# Antibody replacements against a DUF1573 domain-containing protein

The target was a DUF1573 domain-containing protein from Actinomycetota.

Target sequence: MNVAVQPTWKLDNSGSQAVTLGTPHVQINEGCCPGALTYNGATTLQPDQSTELTFELSMHPGMDGAHDMTLHVPVQYADGTTSVLDLAVTGDFRE

Starting antibody Fv, with its heavy (H:) and light (L:) chains each numbered sequentially and target residues left unprefixed: VH: EVQLVESGGGLVQPGGSLRLSCAASGFTFSSATMHWVRQAPGKGLEWVASIEVDNDFTYYADSVKGRFTISADTSKNTAYLQMNSLRAEDTAVYYCARTNGKSYKDTYLDYWGQGTLVTVSS VL: DIQMTQSPSSLSASVGDRVTITCRASQSVNYRVAWYQQKPGKAPKLLIYSTSTLQSGVPSRFSGSRSGTDFTLTISSLQPEDFATYYCQQDDVGIWTFGQGTKVEIK

Predicted complex (target, then binder):
């Protein structure tokens, strides 16, 4: 029986430029199994706007223990510069 | 059948501009990431730019930042590469290619066009 | 940026030979390496993705593997249609890098 969790982040643009958010890139440090990444809102954010990012994470039987992943969220600013926002996903699952 | 057809290549002088097109068919264009990869005569493959079609997020190789612009038009199922301030080292066959899907495993180019030649010469 | 150092740059082999090509990644950040085949005058063709998964329609004589930051493409029994140039590829958060290529020649 697989167990699914959906960690969710509110991403706020607290800066002075519009930003565009790209599809997060998943780095698996420990554990399994990443699923879908979904923005539940706009991906271009004006100053003070926000969006929501949902990450599906499924667990198979026997996958007890630590899970550790990094989501690398690419960010593009209105002035053409870019950055990467790192989101940590950690958990310890016990049956 | 997935098809990608590049057009718009040609001969251009240094400092000039050229716009490449990649007409796509056989898949849901808005779900893909579209890429340009170039190959100079007798050389290897060099990635140039990518666009996530659904959100217009773009990526560029350092060698082309500020000079090239990738874009996509979902009404025409077409990706574009606007190339400005062209240099001799931009001479290459330009391929368009796609990544289908958004999974963490989808880091590969499963379909490629046949390429269009850009020659930058005085 | 991750660098992909591919070796050898060329090799000569006979039909039936086992051929191995190696890509070394400059850092161990991504295990999702892809391999492409390119014949003269043609676009590249995907062979393997995610290090070891064969693309649909690719013969089973092609395989991929990893040891640390070294990624290997193997052709178990070289066929006449396998004489081509091969490229490895990795990405780092949307920035794509190819190896320099390996030309596989007959004889």
């Amino acid at each position: 029986m697989n167990v699914a969790v959906q960690p969710t982040w509110k991403l706020d643009n607290s800066g002075s430029q519009a930003v565009t958010l790209g599809t997060p890139h998943v780095q698996i440090n420990e554990g399994c199994c990443p699923g879908a990444l979904t923005y539940n809102g706009a991906t271009t954010l004006q100053p003070d706007q926000s969006t929501e990012l949902t990450f599906e994470l499924s667990m198979h039987p026997g996958m007890d223990g630590a899970h550790d992943m990094t989501l690398h969220v690419p960010v593009q600013y209105a002035d053409g510069t870019t950055s990467v926002l790192d989101l940590a996903v950690t958990g310890d699952f016990r049956e | 059948e997935v098809q990608l057809v590049e057009s718009g290549g040609g001969l251009v002088q240094p400092g000039g501009s050229l716009r490449l097109s990649c007409a796509a068919s056989g898949f849901t264009f808005s779900s893909a990431t579209m890429h340009w990869v170039r190959q100079a005569p007798g050389k290897g493959l060099e990635w140039v730019a990518s666009i996530e079609v659904d959100n217009d997020f773009t990526y560029y190789a350092d060698s082309v930042k500020g000079r090239f612009t990738i874009s996509a038009d979902t009404s025409k199922n077409t990706a574009y590469l606007q190339m400005n301030s062209l240099r001799a080292e931009d001479t290459a066959v330009y391929y368009c290619a796609r990544t289908n899907g958004k999974s963490y495993k989808d880091t590969y180019l499963d379909y490629w066009g046949q390429g269009t030649l850009v020659t930058v010469s005085s | 940026d991750i660098q992909m150092t591919q070796s050898p740059s060329s090799l000569s082999a006979s039909v039936g030979d086992r051929v191995t090509i190696t890509c070394r990644a400059s850092q161990s950040v991504n295990y999702r390496v892809a391999w492409y085949q390119q014949k003269p005058g043609k676009a590249p063709k995907l062979l393997i993705y995610s290090t070891s998964t064969l693309q649909s329609g690719v013969p089973s004589r092609f395989s991929g593997s990893r040891s640390g930051t070294d990624f290997t493409l193997t052709i178990s029994s070289l066929q006449p249609e396998d004489f081509a140039t091969y490229y490895c590829q990795q990405d780092d958060v949307g920035i794509w890098t190819f190896g320099q290529g390996t030309k596989v020649e007959i004889k």

Every structure and effect described here was computed, and none was measured.

## H:Phe57 to Glu, L:Gly94 to Ser

The first mutant, with glutamate in place of H:Phe57 and serine in place of L:Gly94, was predicted to bind far more weakly than the starting design, which remained the baseline. In CDR-H2, the phenylalanine had covered Thr20, Leu21, Gly22, Pro74, Val75 and Gln76, whereas the glycine in CDR-L3 only grazed His25. No reliable pose emerged. A charge probably suited that partly nonpolar patch poorly.

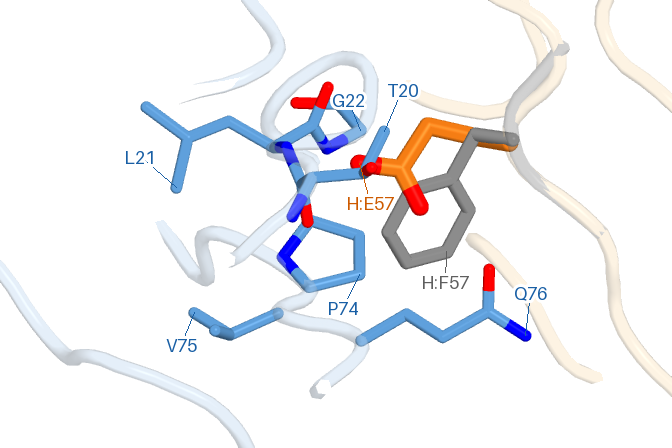
Glutamate in place of H:Phe57, overlaid on the earlier pose near Leu21 and Pro74, with the old side chain gray, the new one orange and target residues blue. Only one of the repeated predictions is pictured each time, with dashes for its possible hydrogen bonds; some don't hold up in repeat predictions, and the text doesn't count them.

## H:Tyr104 to Leu, L:Gly94 to Glu

Leucine in place of H:Tyr104, with glutamate in place of L:Gly94, was strongly disfavored by the calculation. The CDR-H3 tyrosine had rested against Val26, Ile28 and Pro34, and the mutant could not be placed with confidence. Either the lost ring or the new charge near His25 could have been responsible.

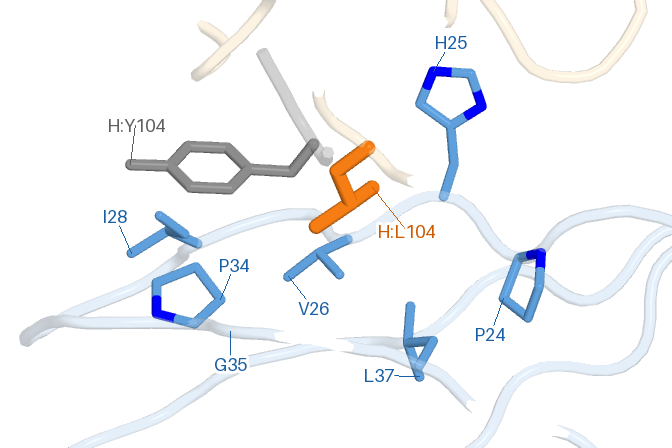
Leucine in place of H:Tyr104, near Val26, Ile28 and Pro34.

## H:Asn55 to Asp, L:Gly94 to Ala

Aspartate in place of H:Asn55 and alanine in place of L:Gly94 were predicted to impair binding severely. The asparagine had only brushed Thr20 through Thr23 and Thr43, so the old contacts did little to explain why the pose became uncertain. Aspartate lacks asparagine's side-chain hydrogen bond donor, which may have mattered.

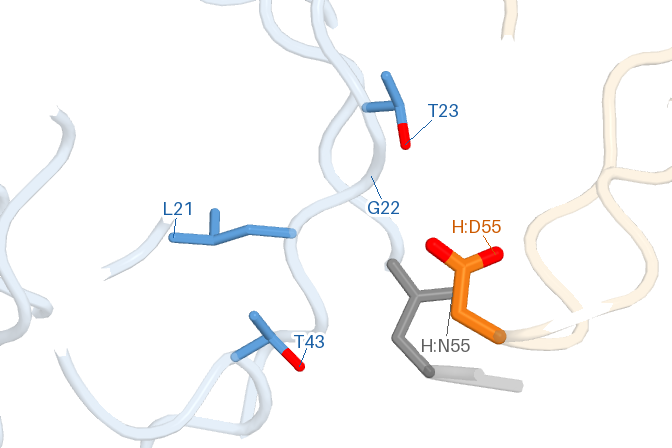
Aspartate in place of H:Asn55, near Leu21, Thr23 and Thr43.

## H:Lys105 to Gln, L:Tyr31 to Lys

With glutamine in place of H:Lys105 and lysine in place of L:Tyr31, the antibody was predicted to bind more tightly, and this mutant became the baseline. Neither old residue had touched the target steadily, and nor did L:Lys31, but H:Gln105 settled against Pro34. A neutral side chain may have sat more comfortably there.

Next door, H:Tyr104 traded packing on Val26 and Pro34 for Thr23 and Ala36, and formed a backbone-to-backbone hydrogen bond with Val26. H:Tyr59 lost its hydrogen bond to His25.

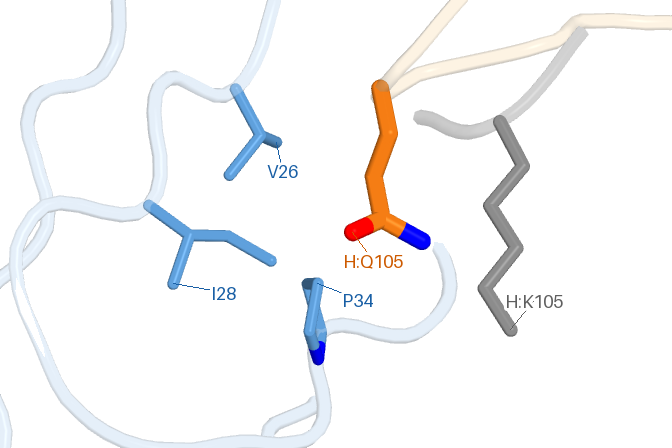
Glutamine in place of H:Lys105, near Val26, Ile28 and Pro34, with the old binder overlaid on the new pose.

## H:Glu52 to Ile, L:Asp91 to Leu

The calculation heavily disfavored isoleucine in place of H:Glu52 alongside leucine in place of L:Asp91. The glutamate had hydrogen bonded to both the side chain and backbone of Thr23, in a target loop, while the aspartate barely reached His25. No dependable pose remained, plausibly because isoleucine's side chain cannot accept hydrogen bonds.

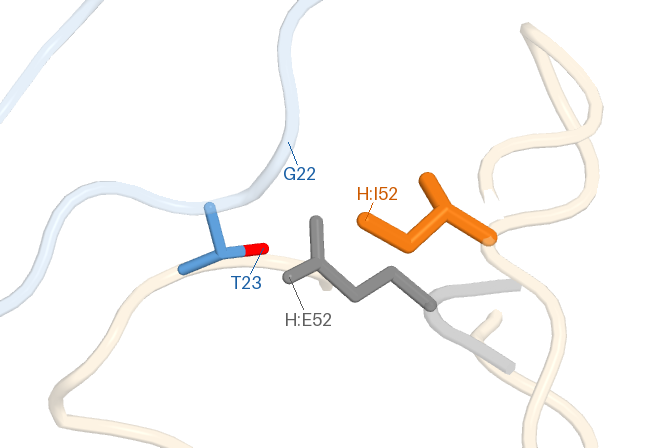
Isoleucine in place of H:Glu52, beside Gly22 and Thr23.

## H:Thr58 to Gln, H:Lys102 to His

Glutamine in place of H:Thr58 and histidine in place of H:Lys102 were expected to hurt binding. Position 58 still just skimmed Gln76. The histidine kept a hydrogen bond to Thr23 and added one from its own backbone, but lacked lysine's packing there. H:Tyr104 shifted back toward Val26 and Pro34, losing its backbone bond with Val26, so the added bonding came with costs nearby.

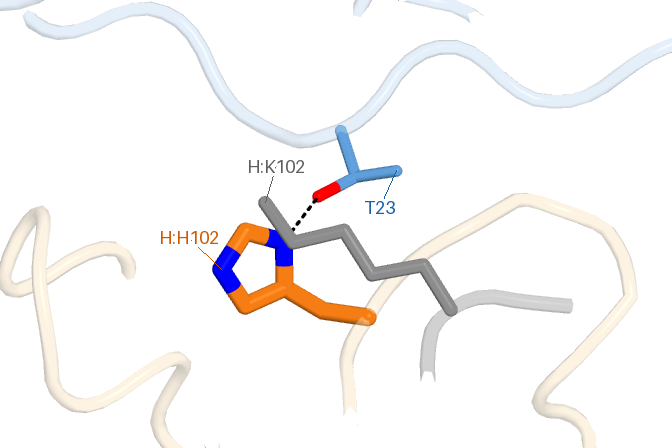
Histidine in place of H:Lys102, beside Thr23.

## H:Phe57 to His, H:Tyr59 to Val

A mutant carrying histidine in place of H:Phe57 and valine in place of H:Tyr59 was predicted to bind much more weakly. Both original rings had leaned on Pro74, and no convincing pose survived their replacement. Aromatic faces pack well on proline, and a more polar ring and a short branched side chain were probably poor substitutes.

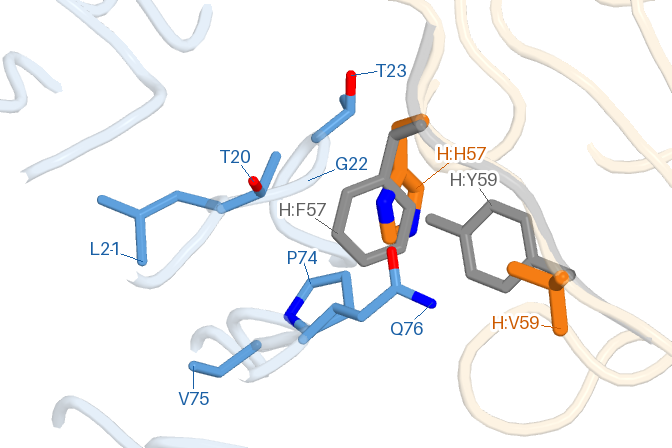
Histidine in place of H:Phe57 and valine in place of H:Tyr59, overlaid on the earlier pose near Leu21 and Pro74.

## H:Phe57 to Asn, L:Arg32 to Tyr

Asparagine in place of H:Phe57, paired with tyrosine in place of L:Arg32, was predicted to be highly damaging. The model found no secure pose. In this baseline the CDR-L1 arginine hardly touched Ile28, making the loss of phenylalanine's broad packing surface the likelier cause.

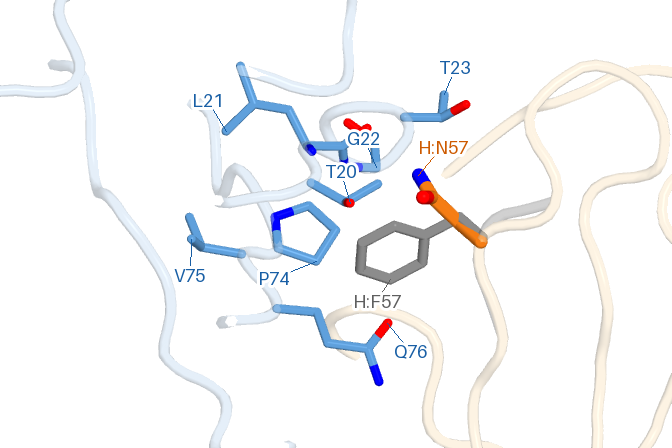
Asparagine in place of H:Phe57, overlaid on the earlier pose near Leu21, Gly22 and Pro74.

## H:Thr99 to Val, L:Arg32 to Leu

Valine in place of H:Thr99 and leucine in place of L:Arg32 were predicted to improve binding greatly, and both were carried into a new baseline. Neither new residue made steady target contact, and the arginine's faint touch on Ile28 disappeared.

The gains appeared in CDR-H2, where H:Glu52 packed on Gly22, and H:Asn55 packed on Thr20 and hydrogen bonded to the Leu21 backbone. H:Lys102 and H:Tyr104 gave up packing on Thr23, and H:Tyr104 lost its backbone bond with Val26. The replacements seemed to act indirectly, perhaps by letting the antibody seat differently.

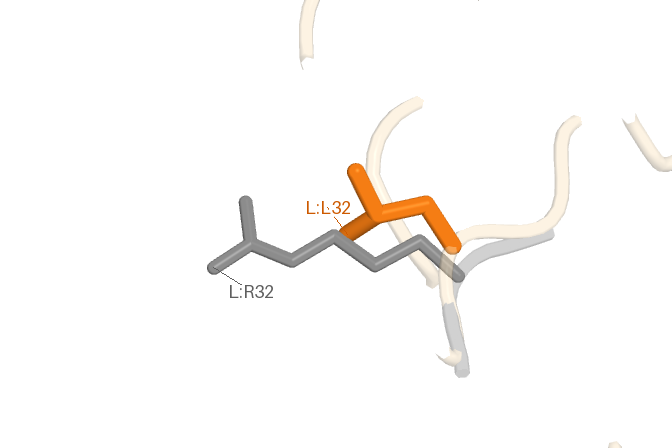
Leucine in place of L:Arg32, with the old binder overlaid on the new pose and no target residue close enough to draw.

## H:Glu52 to Gly, L:Val93 to His

Glycine in place of H:Glu52 together with histidine in place of L:Val93 was expected to hurt badly, and the mutant had no trustworthy pose. Glycine removed the carboxylate that held Thr23, while histidine put a larger, polar ring where valine had nestled against His25, His72 and Pro74. Either could have been enough.

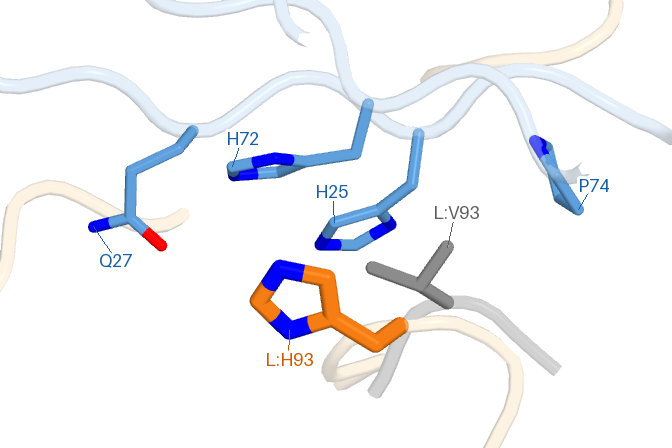
Histidine in place of L:Val93, near His25, His72 and Pro74.

## H:Phe57 to Gln, H:Thr58 to Ser

The combination of glutamine in place of H:Phe57 and serine in place of H:Thr58 was predicted to impair binding sharply. The threonine had by now acquired a hydrogen bond to Gln76. Since serine retains a hydroxyl, suspicion fell mainly on the missing phenyl ring, although no pose was firm enough to inspect.

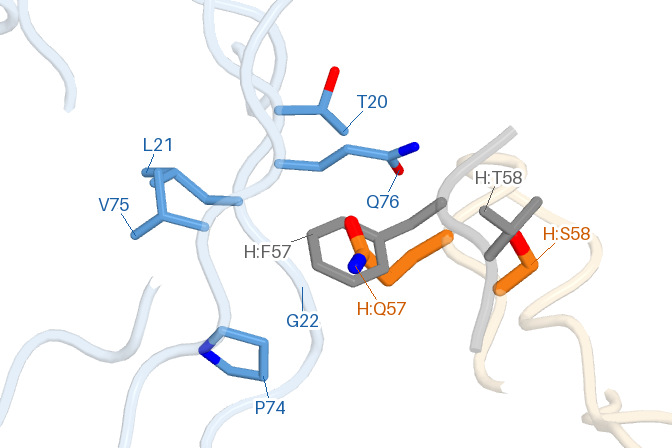
Glutamine in place of H:Phe57 and serine in place of H:Thr58, near Leu21, Pro74 and Gln76.

## L:Lys31 to Tyr, L:Leu32 to Arg

Tyrosine in place of L:Lys31 and arginine in place of L:Leu32 restored the starting light chain, and the mutant was predicted to bind far more weakly than the baseline. Position 31 still made no steady contact. The arginine hydrogen bonded to the Val26 backbone, but H:Glu52 lost its packing on Gly22 and Thr23, and H:Asn55 lost a bond to Thr43. Arginine may have drawn the antibody into a position less suitable for CDR-H2.

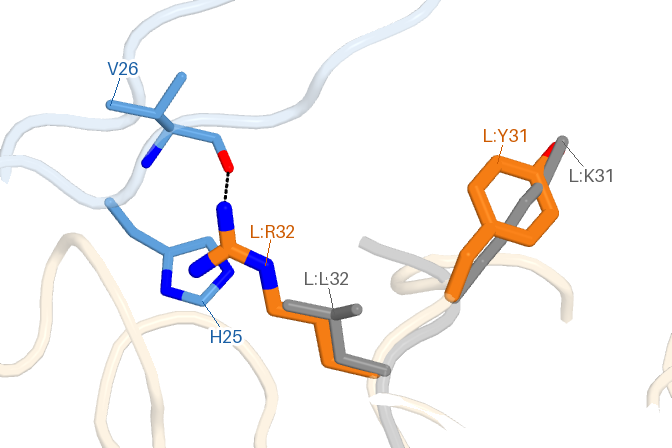
Arginine in place of L:Leu32 and tyrosine in place of L:Lys31, with His25 and Val26 drawn and the old binder overlaid on the new pose.

## H:Tyr59 to His, L:Val93 to Met

Histidine in place of H:Tyr59 and methionine in place of L:Val93 were disfavored by the calculation. The histidine did not maintain tyrosine's packing on Pro74. Methionine kept valine's contacts with His25 and His72 but also missed Pro74, so reduced cover of that proline offered a likely explanation.

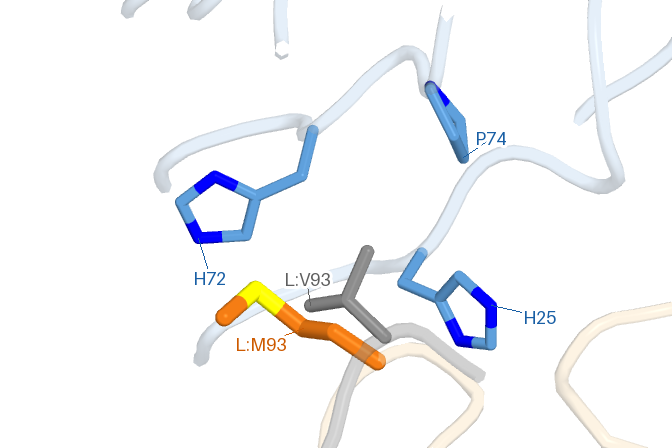
Methionine in place of L:Val93, near His25, His72 and Pro74.

## H:Tyr104 to Trp, L:Gly94 to Leu

Tryptophan in place of H:Tyr104 and leucine in place of L:Gly94 were predicted to be tolerated, with no clear gain, so the baseline stayed. Like the baseline's tyrosine, tryptophan packed on Val26 and Leu37 and hydrogen bonded to the Gly35 backbone, though it exchanged His25 for Pro34. Both side chains combine a large ring with a donor. The leucine reached Val84, which suggested that glycine was not essential at position 94.

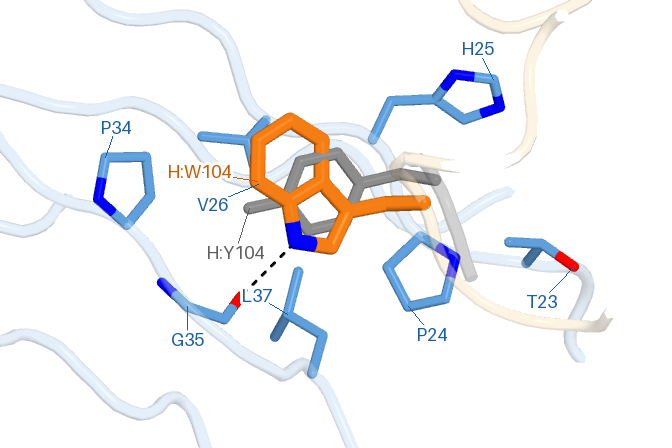
Tryptophan in place of H:Tyr104, near Val26, Pro34, Gly35 and Leu37.

## H:Phe57 to Trp, L:Asn30 to Ser

With tryptophan in place of H:Phe57 and serine in place of L:Asn30, binding was predicted to be much weaker. Tryptophan covered the same residues as phenylalanine, and position 30 merely swapped a glancing contact with Val26 for one with Gln27. However, H:Glu52 lost its packing on Gly22 and Thr23 and its bond to the Thr23 backbone. The bulkier ring may have disturbed that nearby grip.

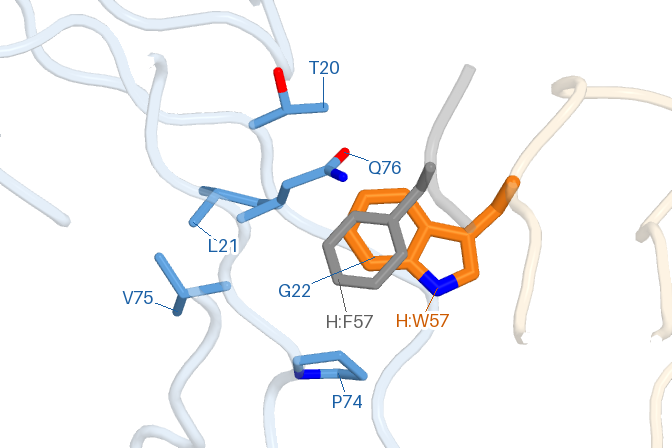
Tryptophan in place of H:Phe57, near Thr20, Leu21, Pro74 and Gln76.

## H:Asn100 to Lys, L:Lys31 to Tyr

Lysine in place of H:Asn100 and tyrosine in place of L:Lys31 were expected to leave binding about the same, and were not kept. Position 100 made no steady contact in either form, and the tyrosine only brushed Ile28. Its apparent harmlessness here pointed to L:Arg32 as the main liability when the starting light chain was restored.

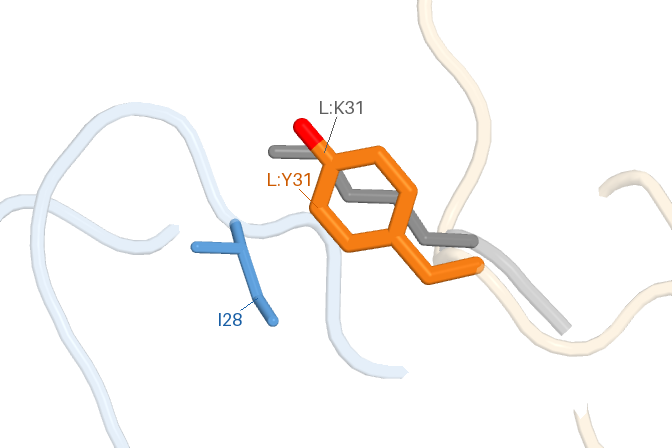
Tyrosine in place of L:Lys31, near Ile28.

## H:Ser103 to Leu, H:Tyr104 to His

Leucine in place of H:Ser103 with histidine in place of H:Tyr104 was predicted to be very damaging. Where serine had grazed Thr23, leucine made a backbone-to-backbone hydrogen bond with Val26. The smaller histidine, though, lost tyrosine's packing and its bond to Gly35, and H:Asn55 let go of Thr20 and Leu21. New bonds from H:Tyr59 to His25 and L:Asn30 to Asn29 apparently did not compensate.

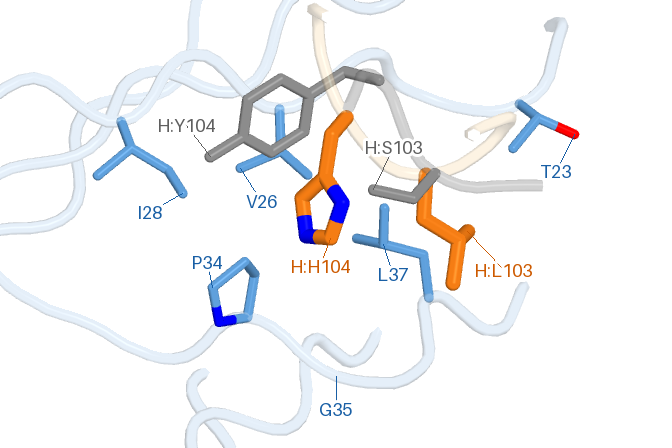
Histidine in place of H:Tyr104 and leucine in place of H:Ser103, near Val26, Pro34 and Gly35, with the old binder overlaid on the new pose.

## H:Tyr104 to Ala, L:Val29 to Tyr

Alanine in place of H:Tyr104 and tyrosine in place of L:Val29 were strongly disfavored by the calculation. The new light-chain tyrosine packed on Gln27, where valine had made no steady contact. Alanine barely reached His25, Val26 and Leu37 and made no bond to Gly35, probably the larger effect. H:Asn55 also lost its bond to Thr43.

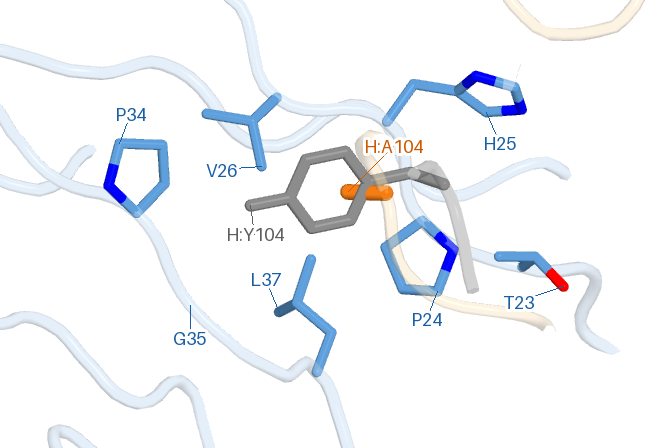
Alanine in place of H:Tyr104, near His25, Val26, Gly35 and Leu37.

## The final design and what the target wants

The best design overall carried valine in place of H:Thr99, glutamine in place of H:Lys105, lysine in place of L:Tyr31 and leucine in place of L:Arg32. It had a confidently modelled interface and was predicted to bind far more tightly than the start.

Final sequence: VH: EVQLVESGGGLVQPGGSLRLSCAASGFTFSSATMHWVRQAPGKGLEWVASIEVDNDFTYYADSVKGRFTISADTSKNTAYLQMNSLRAEDTAVYYCARVNGKSYQDTYLDYWGQGTLVTVSS VL: DIQMTQSPSSLSASVGDRVTITCRASQSVNKLVAWYQQKPGKAPKLLIYSTSTLQSGVPSRFSGSRSGTDFTLTISSLQPEDFATYYCQQDDVGIWTFGQGTKVEIK

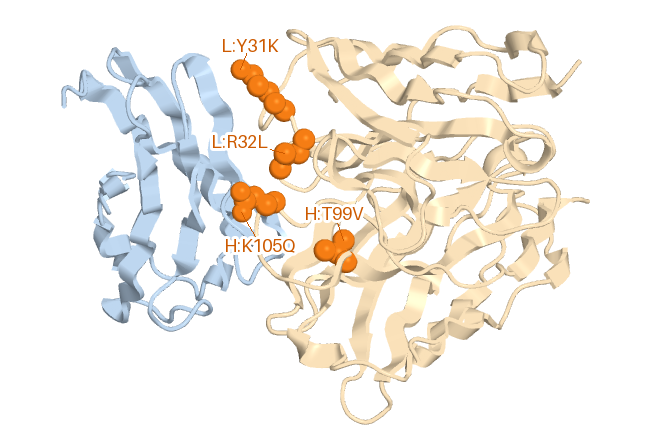
The final complex, with the target pale blue, the binder pale orange and side chains that differ from the start as orange spheres.

Because replacements came in pairs, individual preferences remained inferences. The predictions favored phenylalanine at H:57, spanning Thr20 to Gly22 and Pro74 to Gln76, with H:Tyr59 and the compact L:Val93 also covering Pro74. Around these, they favored polar partners: the H:Glu52 carboxylate for Thr23, the H:Asn55 amide near the Leu21 backbone and Thr43, and H:Thr58 for Gln76. At H:104 they favored tyrosine or tryptophan, a large ring that could pack on Val26 and Leu37 while bonding to the Gly35 backbone.

The calculations argued against polar or bulkier residues at H:57, smaller ones at H:104, and losing the carboxylate at H:52. They also preferred leucine to arginine at L:32, even though arginine could bond to the target. A new contact was generally not worth having if it loosened CDR-H2's predicted hold on Thr20 through Thr23.